Biochemist: The target is a DinB family protein from Spirochaetales.
Target sequence: MNAKELLITFAKYNEEADKAVVAILDKLSNEDREKNRKSYYGSLSSLARHALGGAYFFLTMFKEATAKNAAAQKALAPLAKVEIIEAKKITGDQWKKVTEGIKITDKAYVNFVSALTDKDLEAPIKLDWYGGKPASVPLYFMLQQLTAHGTHHRGQISQILDSLKIDNDYSGVSVKFLSK
Starting binder sequence: SQRTILIALLIFIFYQAAETIKDYVKAYKEGKDGDDDTDEALKRFVDKVRNEYYDQILLIVKALFS

The predicted pose of the binder on its target:
Amino acid sequence: MNAKELLITFAKYNEEADKAVVAILDKLSNEDREKNRKSYYGSLSSLARHALGGAYFFLTMFKEATAKNAAAQKALAPLAKVEIIEAKKITGDQWKKVTEGIKITDKAYVNFVSALTDKDLEAPIKLDWYGGKPASVPLYFMLQQLTAHGTHHRGQISQILDSLKIDNDYSGVSVKFLSK
Amino acid sequence: SQRTILIALLIFIFYQAAETIKDYVKAYKEGKDGDDDTDEALKRFVDKVRNEYYDQILLIVKALFS
């Protein structure tokens, strides 16, 4: 398995882990999703929305860095349908838009990484906003950062779910990806 | 080179795991002032997070030695 195949595997893992977490959150009332849980960075809803917003933002940077790859651009076209909601609290109907946005964004991420060449992995990403000093990192490093961002926020959600005694095992996809 | 990329990802995932666990331990301890959770619950949660990162590390190691 080469580096691109590994990064595709991580993107697929990210999609499956988010599906599992979203399925759990969908079973909760909107009131329970919006409840402020100070010890766990706000609410379950706000964590899910931050995870979506971060992943969406990463992909917009990756779109710019891969402008000459038509297949990669086509893979990200569905992002135009994603609605980022910046309200303090959201309704149950808005939650459905958030979960649809997560689904679209995660699938686009998988398809995007699958469309990359090995040369694209070295494409420079500018980090002008990461501390005021211009910096550039290769795309493969930022792909890992997006996956890690997802893992981090799912962990924050899992911490809240554990305190509520709600079973959650989004690491359970490891058997599917490790056995290959 | 493919090996260079894989080694960089391996180093980065350990750093990411360490930073993530430190963040969770901090958040748990700050919440404990208004919660009756035990240190045992924190340990179990940290172990779960380690298992998630461990699975990702195993995939990178498998790629390096395949």
The structures we discuss are computed, and so is every verdict on binding: each rests on predicted interface scores, not on a measured affinity.

The first step combines Tyr24Glu, Leu59Lys and Ile60Lys. In the starting model, the binder's Tyr24, on helix 1, hydrogen-bonds to the backbone of the target's His152 and packs against His152, Gly155 and Gln156. On helix 2, Leu59 lies against the target's Phe10 and Leu178, and Ile60 against Leu6 and Phe10. Tell me whether this triple variant gains or loses affinity for the target.

Structural biologist: It loses affinity, by a large predicted margin, so the starting design remains the parent sequence. The model finds no dependable placement for the three new side chains, so there are no new contacts to read. A plausible reason is that all three mutations put charge where the binder had greasy or aromatic surface. The step can't say which one does the most harm.

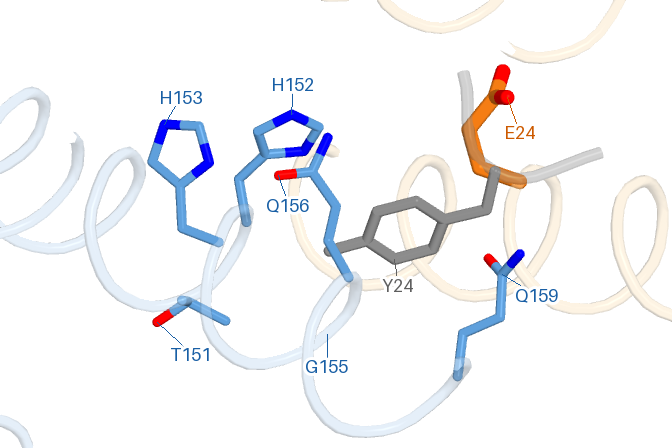
Close-up of Tyr24Glu, with the old side chain in gray, the new one in orange and the target's His152, Gly155 and Gln156 among the residues in blue. The close-ups each come from a single predicted structure, whose polar contacts are dashed; the description keeps to bonds found in a majority of the models.

Biochemist: Next is a single mutation, Lys48Asp on helix 2. Lys48 forms a salt bridge with the target's Asp162 and hydrogen-bonds to Ser158 and Asn168. Is Lys48Asp likely to strengthen binding?

Structural biologist: No, the prediction is that it weakens it, and the parent sequence stands. Asp48 now rests against the target's Ser171 and sits close to Asp162. The likely reason is charge: an attraction has become a repulsion between two acids. Nearby, the binder's Phe45 also loses its packing on Ser158.

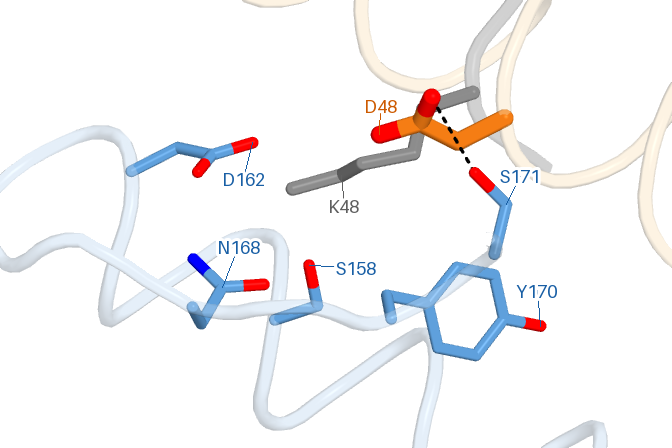
Close-up of Lys48Asp beside the target's Ser158, Asp162, Asn168 and Ser171.

Biochemist: This step changes three helix 1 residues: Ile5Leu, Leu6His and Phe12Tyr. Ile5 packs on the target's Ala3 and Tyr140, Leu6 on Ala3, and Phe12 on Phe141, Gln144 and Gln145. What do the three together do to the binder's affinity for the target?

Structural biologist: They lower it, and the predicted drop is large. The parent sequence is unchanged. Again the model gives no trustworthy position for the new side chains. Leu6His and Phe12Tyr both add polarity to a largely greasy face, which may be part of the cause, but the three mutations are never separated.

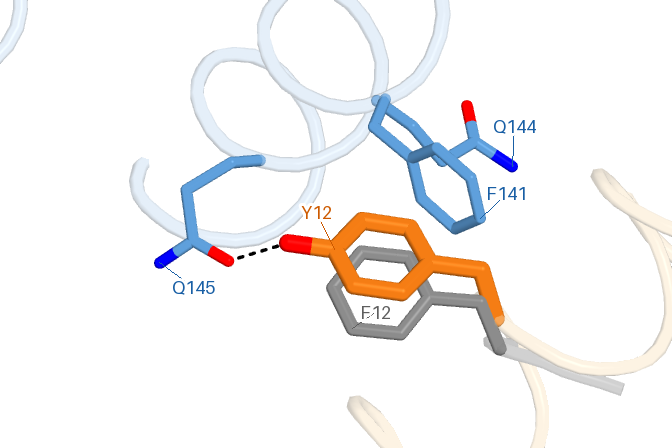
Close-up of Phe12Tyr with the target's Phe141, Gln144 and Gln145.

Biochemist: Now Leu9Phe, Asp55Glu and Gln56Arg. Leu9, on helix 1, packs on the target's Leu7 and Gln144. On helix 2, Asp55 hydrogen-bonds to Ser174 and touches Leu178, while Gln56 packs on Phe10 and hydrogen-bonds to Thr151. Tell me whether this variant gains or loses affinity for the target.

Structural biologist: Neither; predicted affinity is about the same, and the mutations are not carried forward. Phe9 reaches further, adding the target's Ala3 and Tyr140. Glu55 keeps both of Asp55's contacts. Arg56 keeps Gln56's and adds Tyr13, but it also lies near the target's Arg154, a like charge. Elsewhere, the binder's Thr20 loses a hydrogen bond to His152. Gains and losses may simply offset each other.

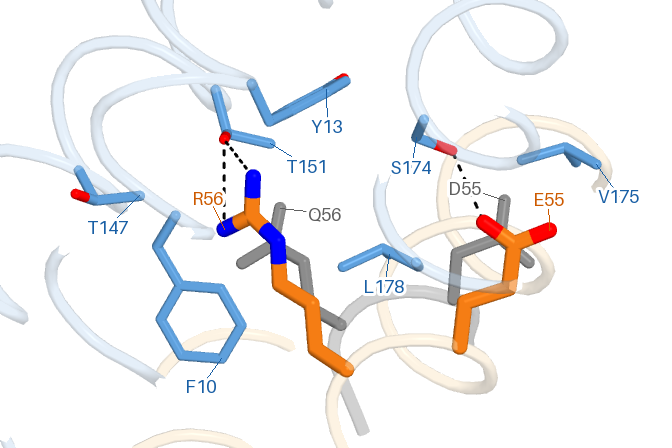
Close-up of Gln56Arg and Asp55Glu, with the target's Phe10, Tyr13, Thr151, Ser174 and Leu178.

Biochemist: Leu58Asp comes alone. Leu58 is on helix 2 and has no steady contact with the target. Is Leu58Asp likely to strengthen binding?

Structural biologist: No, it is probably neutral, so the parent sequence keeps Leu58. Asp58 has no steady contact with the target either. With little interaction to lose at this position, a small predicted effect is reasonable, even for a greasy-to-charged swap.

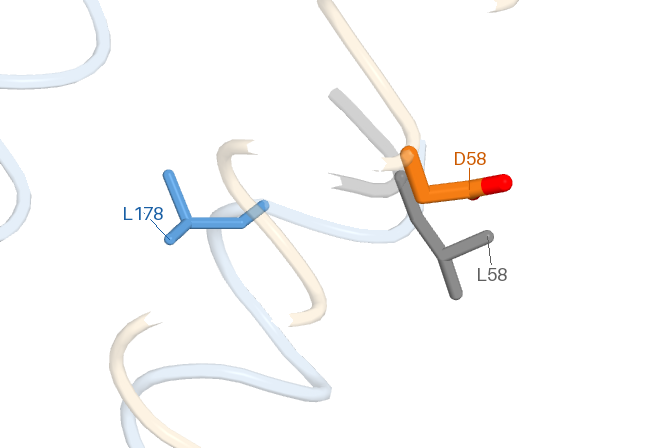
Close-up of Leu58Asp and the target's Leu178.

Biochemist: The next step returns to position 24 with Tyr24Leu, joined by Ala41Ile and Gln56Met on helix 2. Tyr24 and Gln56 have the contacts already described, and Ala41 has no steady one. What does this combination do to the binder's affinity for the target?

Structural biologist: It raises it, with a large predicted gain, so all three mutations enter the parent sequence. Leu24 gives up the hydrogen bond but still packs on the target's His152, Gly155 and Gln156. Ile41 now reaches Asp162 and Ser163. Met56 keeps Phe10 and drops the hydrogen bond to Thr151. The binder's Thr20 and Asp23 also lose hydrogen bonds to His152, so the gain probably comes from greasy packing rather than polar contacts. Credit can't be divided among the three.

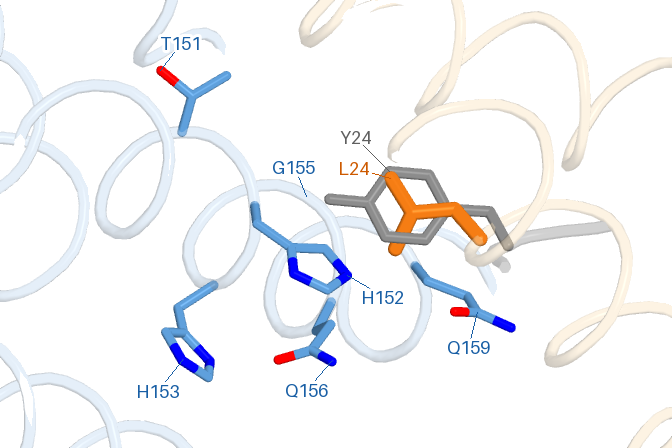
Close-up of Tyr24Leu against the target's His152, Gly155 and Gln156.

Biochemist: Tyr28Asp follows, one turn further along helix 1. Tyr28 packs on the target's Gln159. Tell me whether the Tyr28Asp variant gains or loses affinity for the target.

Structural biologist: It loses affinity, and the predicted loss is large. The parent sequence retains Tyr28. Asp28 only grazes Gln159, and the binder's Ile41 and Lys48 each lose a contact too. A short, charged side chain probably can't replace the broad packing surface of an aromatic ring.

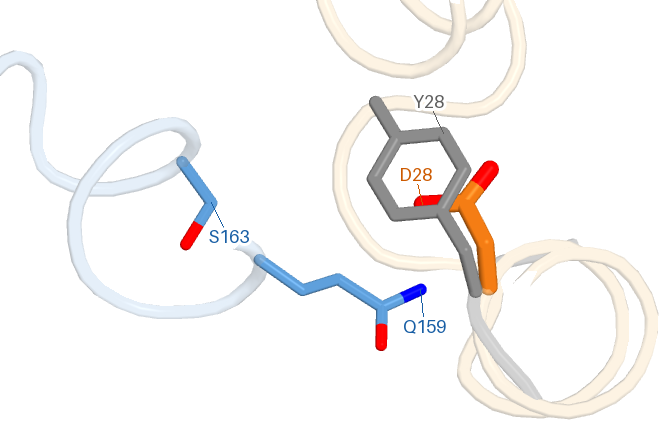
Close-up of Tyr28Asp near the target's Gln159 and Ser163.

Biochemist: Val49Glu is next, on helix 2. Val49 makes only light contact with the target's Thr151, Gly155 and Tyr170. Is Val49Glu likely to strengthen binding?

Structural biologist: No, it is predicted to weaken it, and Val49 stays in the parent sequence. Glu49 actually packs on Thr151, so the new side chain does find a contact. The probable cost is placing a charge where a small greasy residue sat. The binder's Phe45 also loses its contact with Ser158 and its backbone hydrogen bond to Asp162.

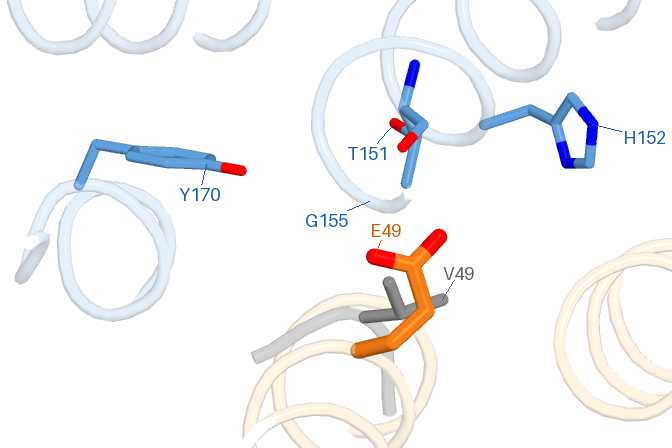
Close-up of Val49Glu with the target's Thr151, Gly155 and Tyr170.

Biochemist: Thr20Ser is a small change on helix 1, removing one methyl group. In the current parent, Thr20 packs on the target's His152. What does Thr20Ser do to the binder's affinity for the target?

Structural biologist: It raises it, according to the prediction, and Ser20 joins the parent sequence. Ser20 hydrogen-bonds to His152, where Thr20 only packed. The backbones of the binder's Leu9 and Leu24 also gain hydrogen bonds, to Gln144 and Gln159. The smaller side chain may let the helix settle slightly better, though that is an inference.

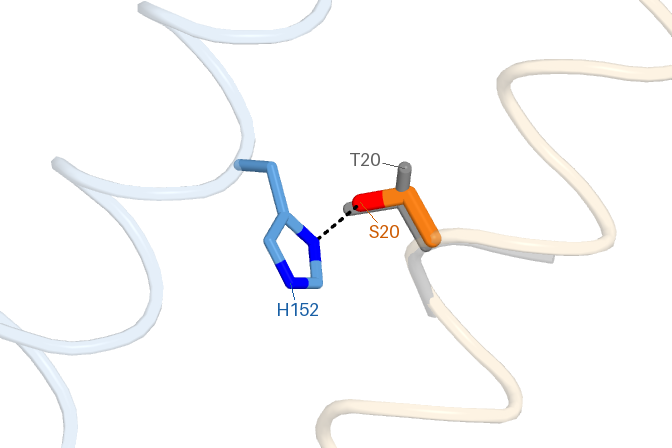
Close-up of Thr20Ser and the target's His152.

Biochemist: Here Leu9Val, Asp55Trp and Ile60Val are made together. Leu9 packs on the target's Leu7, Tyr140 and Gln144, Asp55 hydrogen-bonds to Ser174 and touches Leu178, and Ile60 packs on Leu6 and Phe10. Tell me whether this variant gains or loses affinity for the target.

Structural biologist: Neither, as predicted affinity is about the same, and the parent sequence is kept. Trp55 spreads over the target's Thr9, Phe10, Tyr13, Ser174, Phe177 and Leu178. Val60 holds both of Ile60's contacts, while Val9 loses Leu7. The contacts don't explain why so much new packing by Trp55 brings no predicted gain.

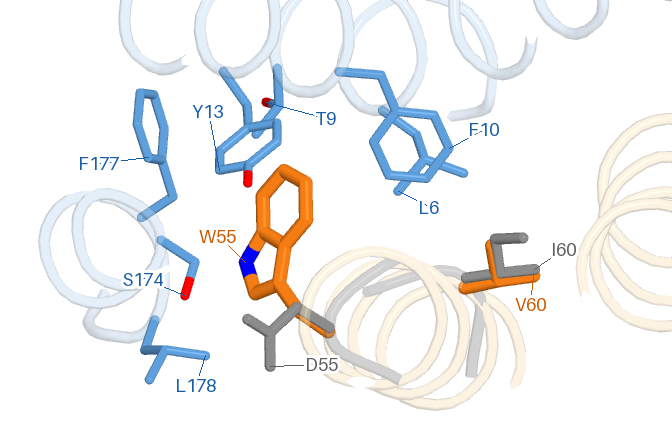
Close-up of Asp55Trp and Ile60Val, with the target's Leu6, Phe10, Tyr13, Phe177 and Leu178.

Biochemist: The next mutation is Gln16Met on helix 1. Gln16 hydrogen-bonds to the target's Gln144 and Gln145 and packs on Ala148. Is Gln16Met likely to strengthen binding?

Structural biologist: No, it probably weakens it, so Gln16 remains in the parent sequence. Met16 packs on the same three target residues but can't hydrogen-bond to the two glutamines through its side chain. Losing that polar match is the likeliest reason.

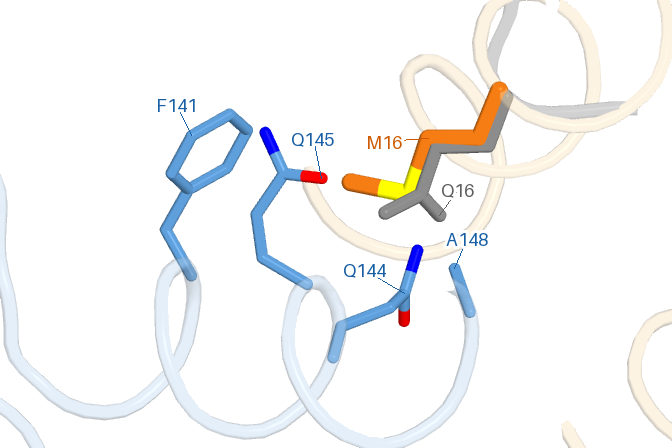
Close-up of Gln16Met with the target's Gln144, Gln145 and Ala148.

Biochemist: Position 28 comes up again with Tyr28Gln. Tyr28 still packs on the target's Gln159. What does Tyr28Gln do to the binder's affinity for the target?

Structural biologist: It lowers it, by prediction, and the parent sequence keeps Tyr28. Gln28 turns to a hydrogen bond with the target's Tyr40 and leaves Gln159. The binder's Lys48 also loses packing on Asn168, Tyr170 and Ser171. As with Asp28, the missing aromatic surface is a reasonable explanation, and one new hydrogen bond doesn't appear to make up for it.

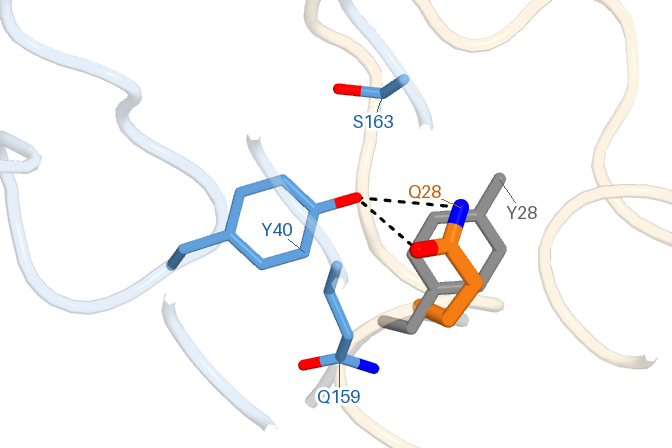
Close-up of Tyr28Gln between the target's Tyr40 and Gln159.

Biochemist: Three mutations again: Ala8Ile and Ile13Glu on helix 1, and Ser66Asp at the binder's end. Ala8 packs on the target's Tyr140, Ile13 packs on Gln144, and Ser66 hydrogen-bonds to the backbone of Met1. Tell me whether the variant gains or loses affinity for the target.

Structural biologist: It is predicted to lose affinity, and none of the three is carried forward. Ile8 still packs on Tyr140, Asp66 keeps the bond to Met1, and Glu13 hydrogen-bonds to Gln144. What goes missing lies elsewhere: Ile5 no longer touches the target's Leu121, and Gln16 loses its hydrogen bond to Gln144. Charge at position 13 is a possible culprit, but the step doesn't isolate it.

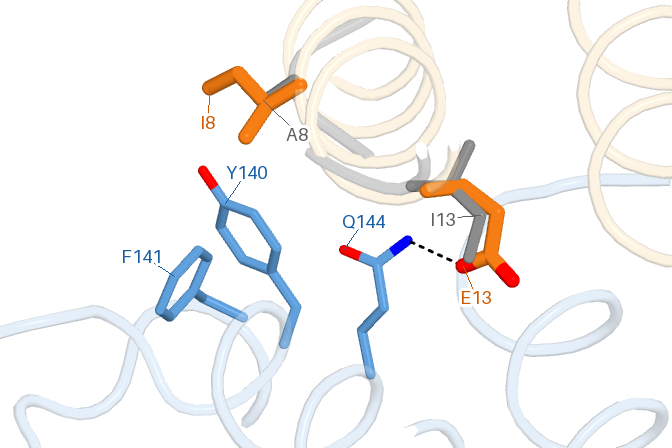
Close-up of Ala8Ile and Ile13Glu, with the target's Tyr140, Phe141 and Gln144.

Biochemist: Gln16Tyr tests position 16 with an aromatic residue that also carries a hydroxyl. Gln16's contacts are as before. Is Gln16Tyr likely to strengthen binding?

Structural biologist: No, the prediction is weaker binding, and Gln16 stays. Tyr16 packs on the target's Phe141, Gln144, Gln145 and Ala148, which is more packing than Gln16 has, but without the hydrogen bonds to the glutamines. That agrees with Met16: at this position, extra bulk doesn't seem to replace the polar match.

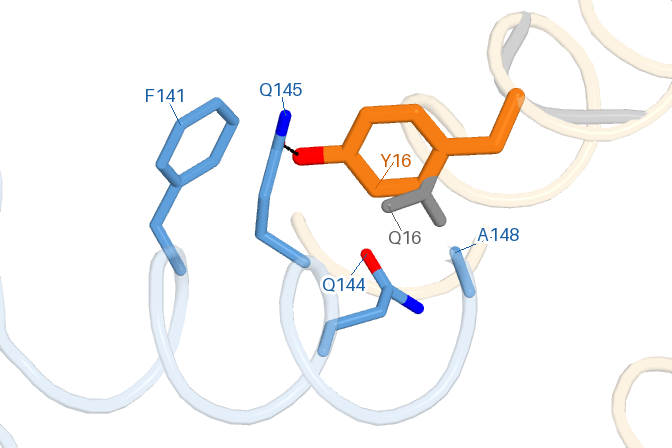
Close-up of Gln16Tyr with the target's Phe141, Gln144, Gln145 and Ala148.

Biochemist: This step joins Gln2Asn and Gly31Arg, on helix 1, with Asp55Gly on helix 2. Gln2 hydrogen-bonds to the backbone of the target's Ala3, Gly31 has no steady contact, and Asp55 hydrogen-bonds to Ser174 and packs on Ser174 and Leu178. What does the combination do to the binder's affinity for the target?

Structural biologist: It raises it, in the prediction, and all three enter the parent sequence. The binder's Asn2 keeps the bond to Ala3 and also packs on the target's own Asn2. Arg31 lies along the target's Lys38 and Ser39. Gly55 barely makes contact. Elsewhere, the binder's Asp35 hydrogen-bonds to Ser163, Asp37 forms a salt bridge with Lys165, and Leu58 now packs on Leu178. These added contacts may account for the gain, but no single mutation can claim it.

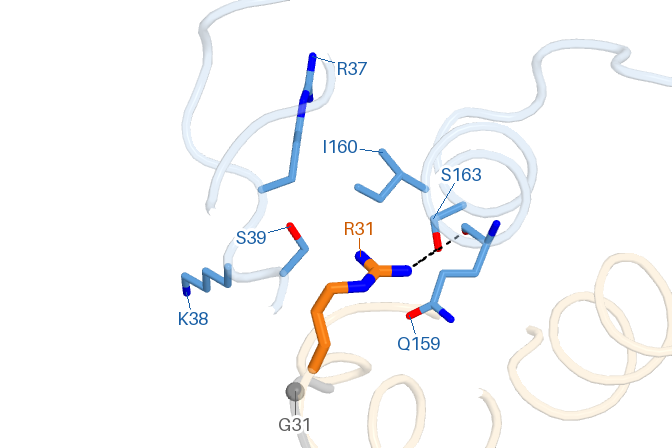
Close-up of Gly31Arg near the target's Arg37, Lys38 and Ser39.

Biochemist: Ala8Asn, Asp23Gln and Lys32His are all on helix 1. Ala8 lightly touches the target's Tyr140, Asp23 lightly touches His152, and Lys32 has no steady contact. Tell me whether this variant gains or loses affinity for the target.

Structural biologist: Neither; predicted affinity is about the same, and the parent sequence stands. Asn8 hydrogen-bonds to Tyr140 and packs on it and Phe141, His32 packs on Lys38, and Gln23 touches His152 as lightly as Asp23 did. Against that, Asp35 loses its bond to Ser163 and Leu58 its packing on Leu178, so the changes may cancel out.

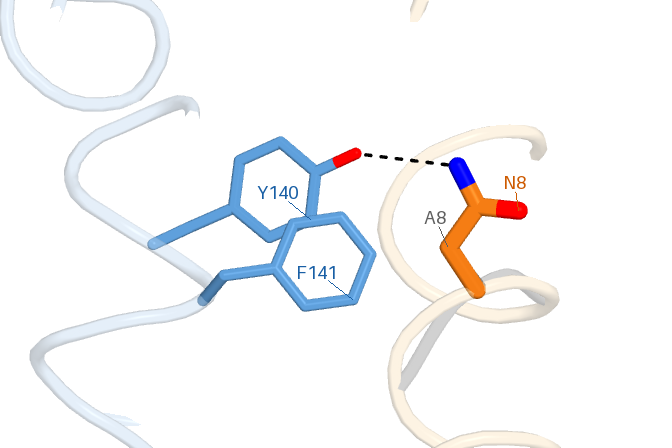
Close-up of Ala8Asn with the target's Tyr140 and Phe141.

Biochemist: That was the last step. Which sequence is the overall best?

Structural biologist: The parent sequence from the Gln2Asn, Gly31Arg and Asp55Gly step. It also carries Tyr24Leu, Ala41Ile, Gln56Met and Thr20Ser, and its predicted gain over the starting design is large. Whether it really binds is unknown.
Final binder sequence: SNRTILIALLIFIFYQAAESIKDLVKAYKERKDGDDDTDEILKRFVDKVRNEYYGMILLIVKALFS

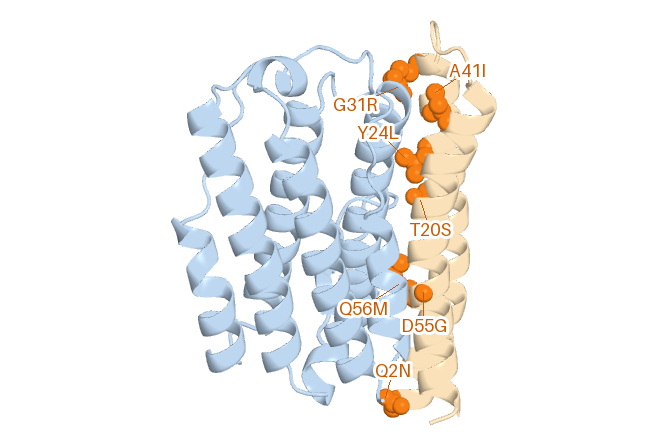
The whole final complex, with the target in pale blue, the binder in pale orange and the side chains that differ from the start as orange spheres.

Biochemist: So what does this target want from a binder?

Structural biologist: The predictions favor two helices with greasy cores and a few well-placed polar contacts. On helix 1, Ile5, Leu6, Leu9 and Phe12 cover the target's Ala3, Leu7, Tyr140 and Phe141. On helix 2, Met56, Leu59 and Ile60 cover Leu6, Phe10 and Leu178. Polar or charged replacements at several of these positions came with large predicted losses, though always in groups.

The single mutations teach more firmly. Position 16 favors glutamine, to hydrogen-bond with the target's Gln144 and Gln145. Position 20 favors serine over threonine, beside His152. Position 28 favors tyrosine over aspartate or glutamine, against Gln159. Position 48 favors lysine over aspartate, facing Asp162, and position 49 favors valine over glutamate.

Leu24 looks suitable against His152, Gly155 and Gln156, but it arrived with Ile41 and Met56. Arg31 also came in company. Position 55 seems tolerant, since glutamate and tryptophan appeared in neutral groups and glycine in a favorable one.

Avoid acids near Asp162, charge in the greasy stretches, and the assumption that more contact means tighter binding: Tyr16 and Trp55 both added packing without a predicted gain.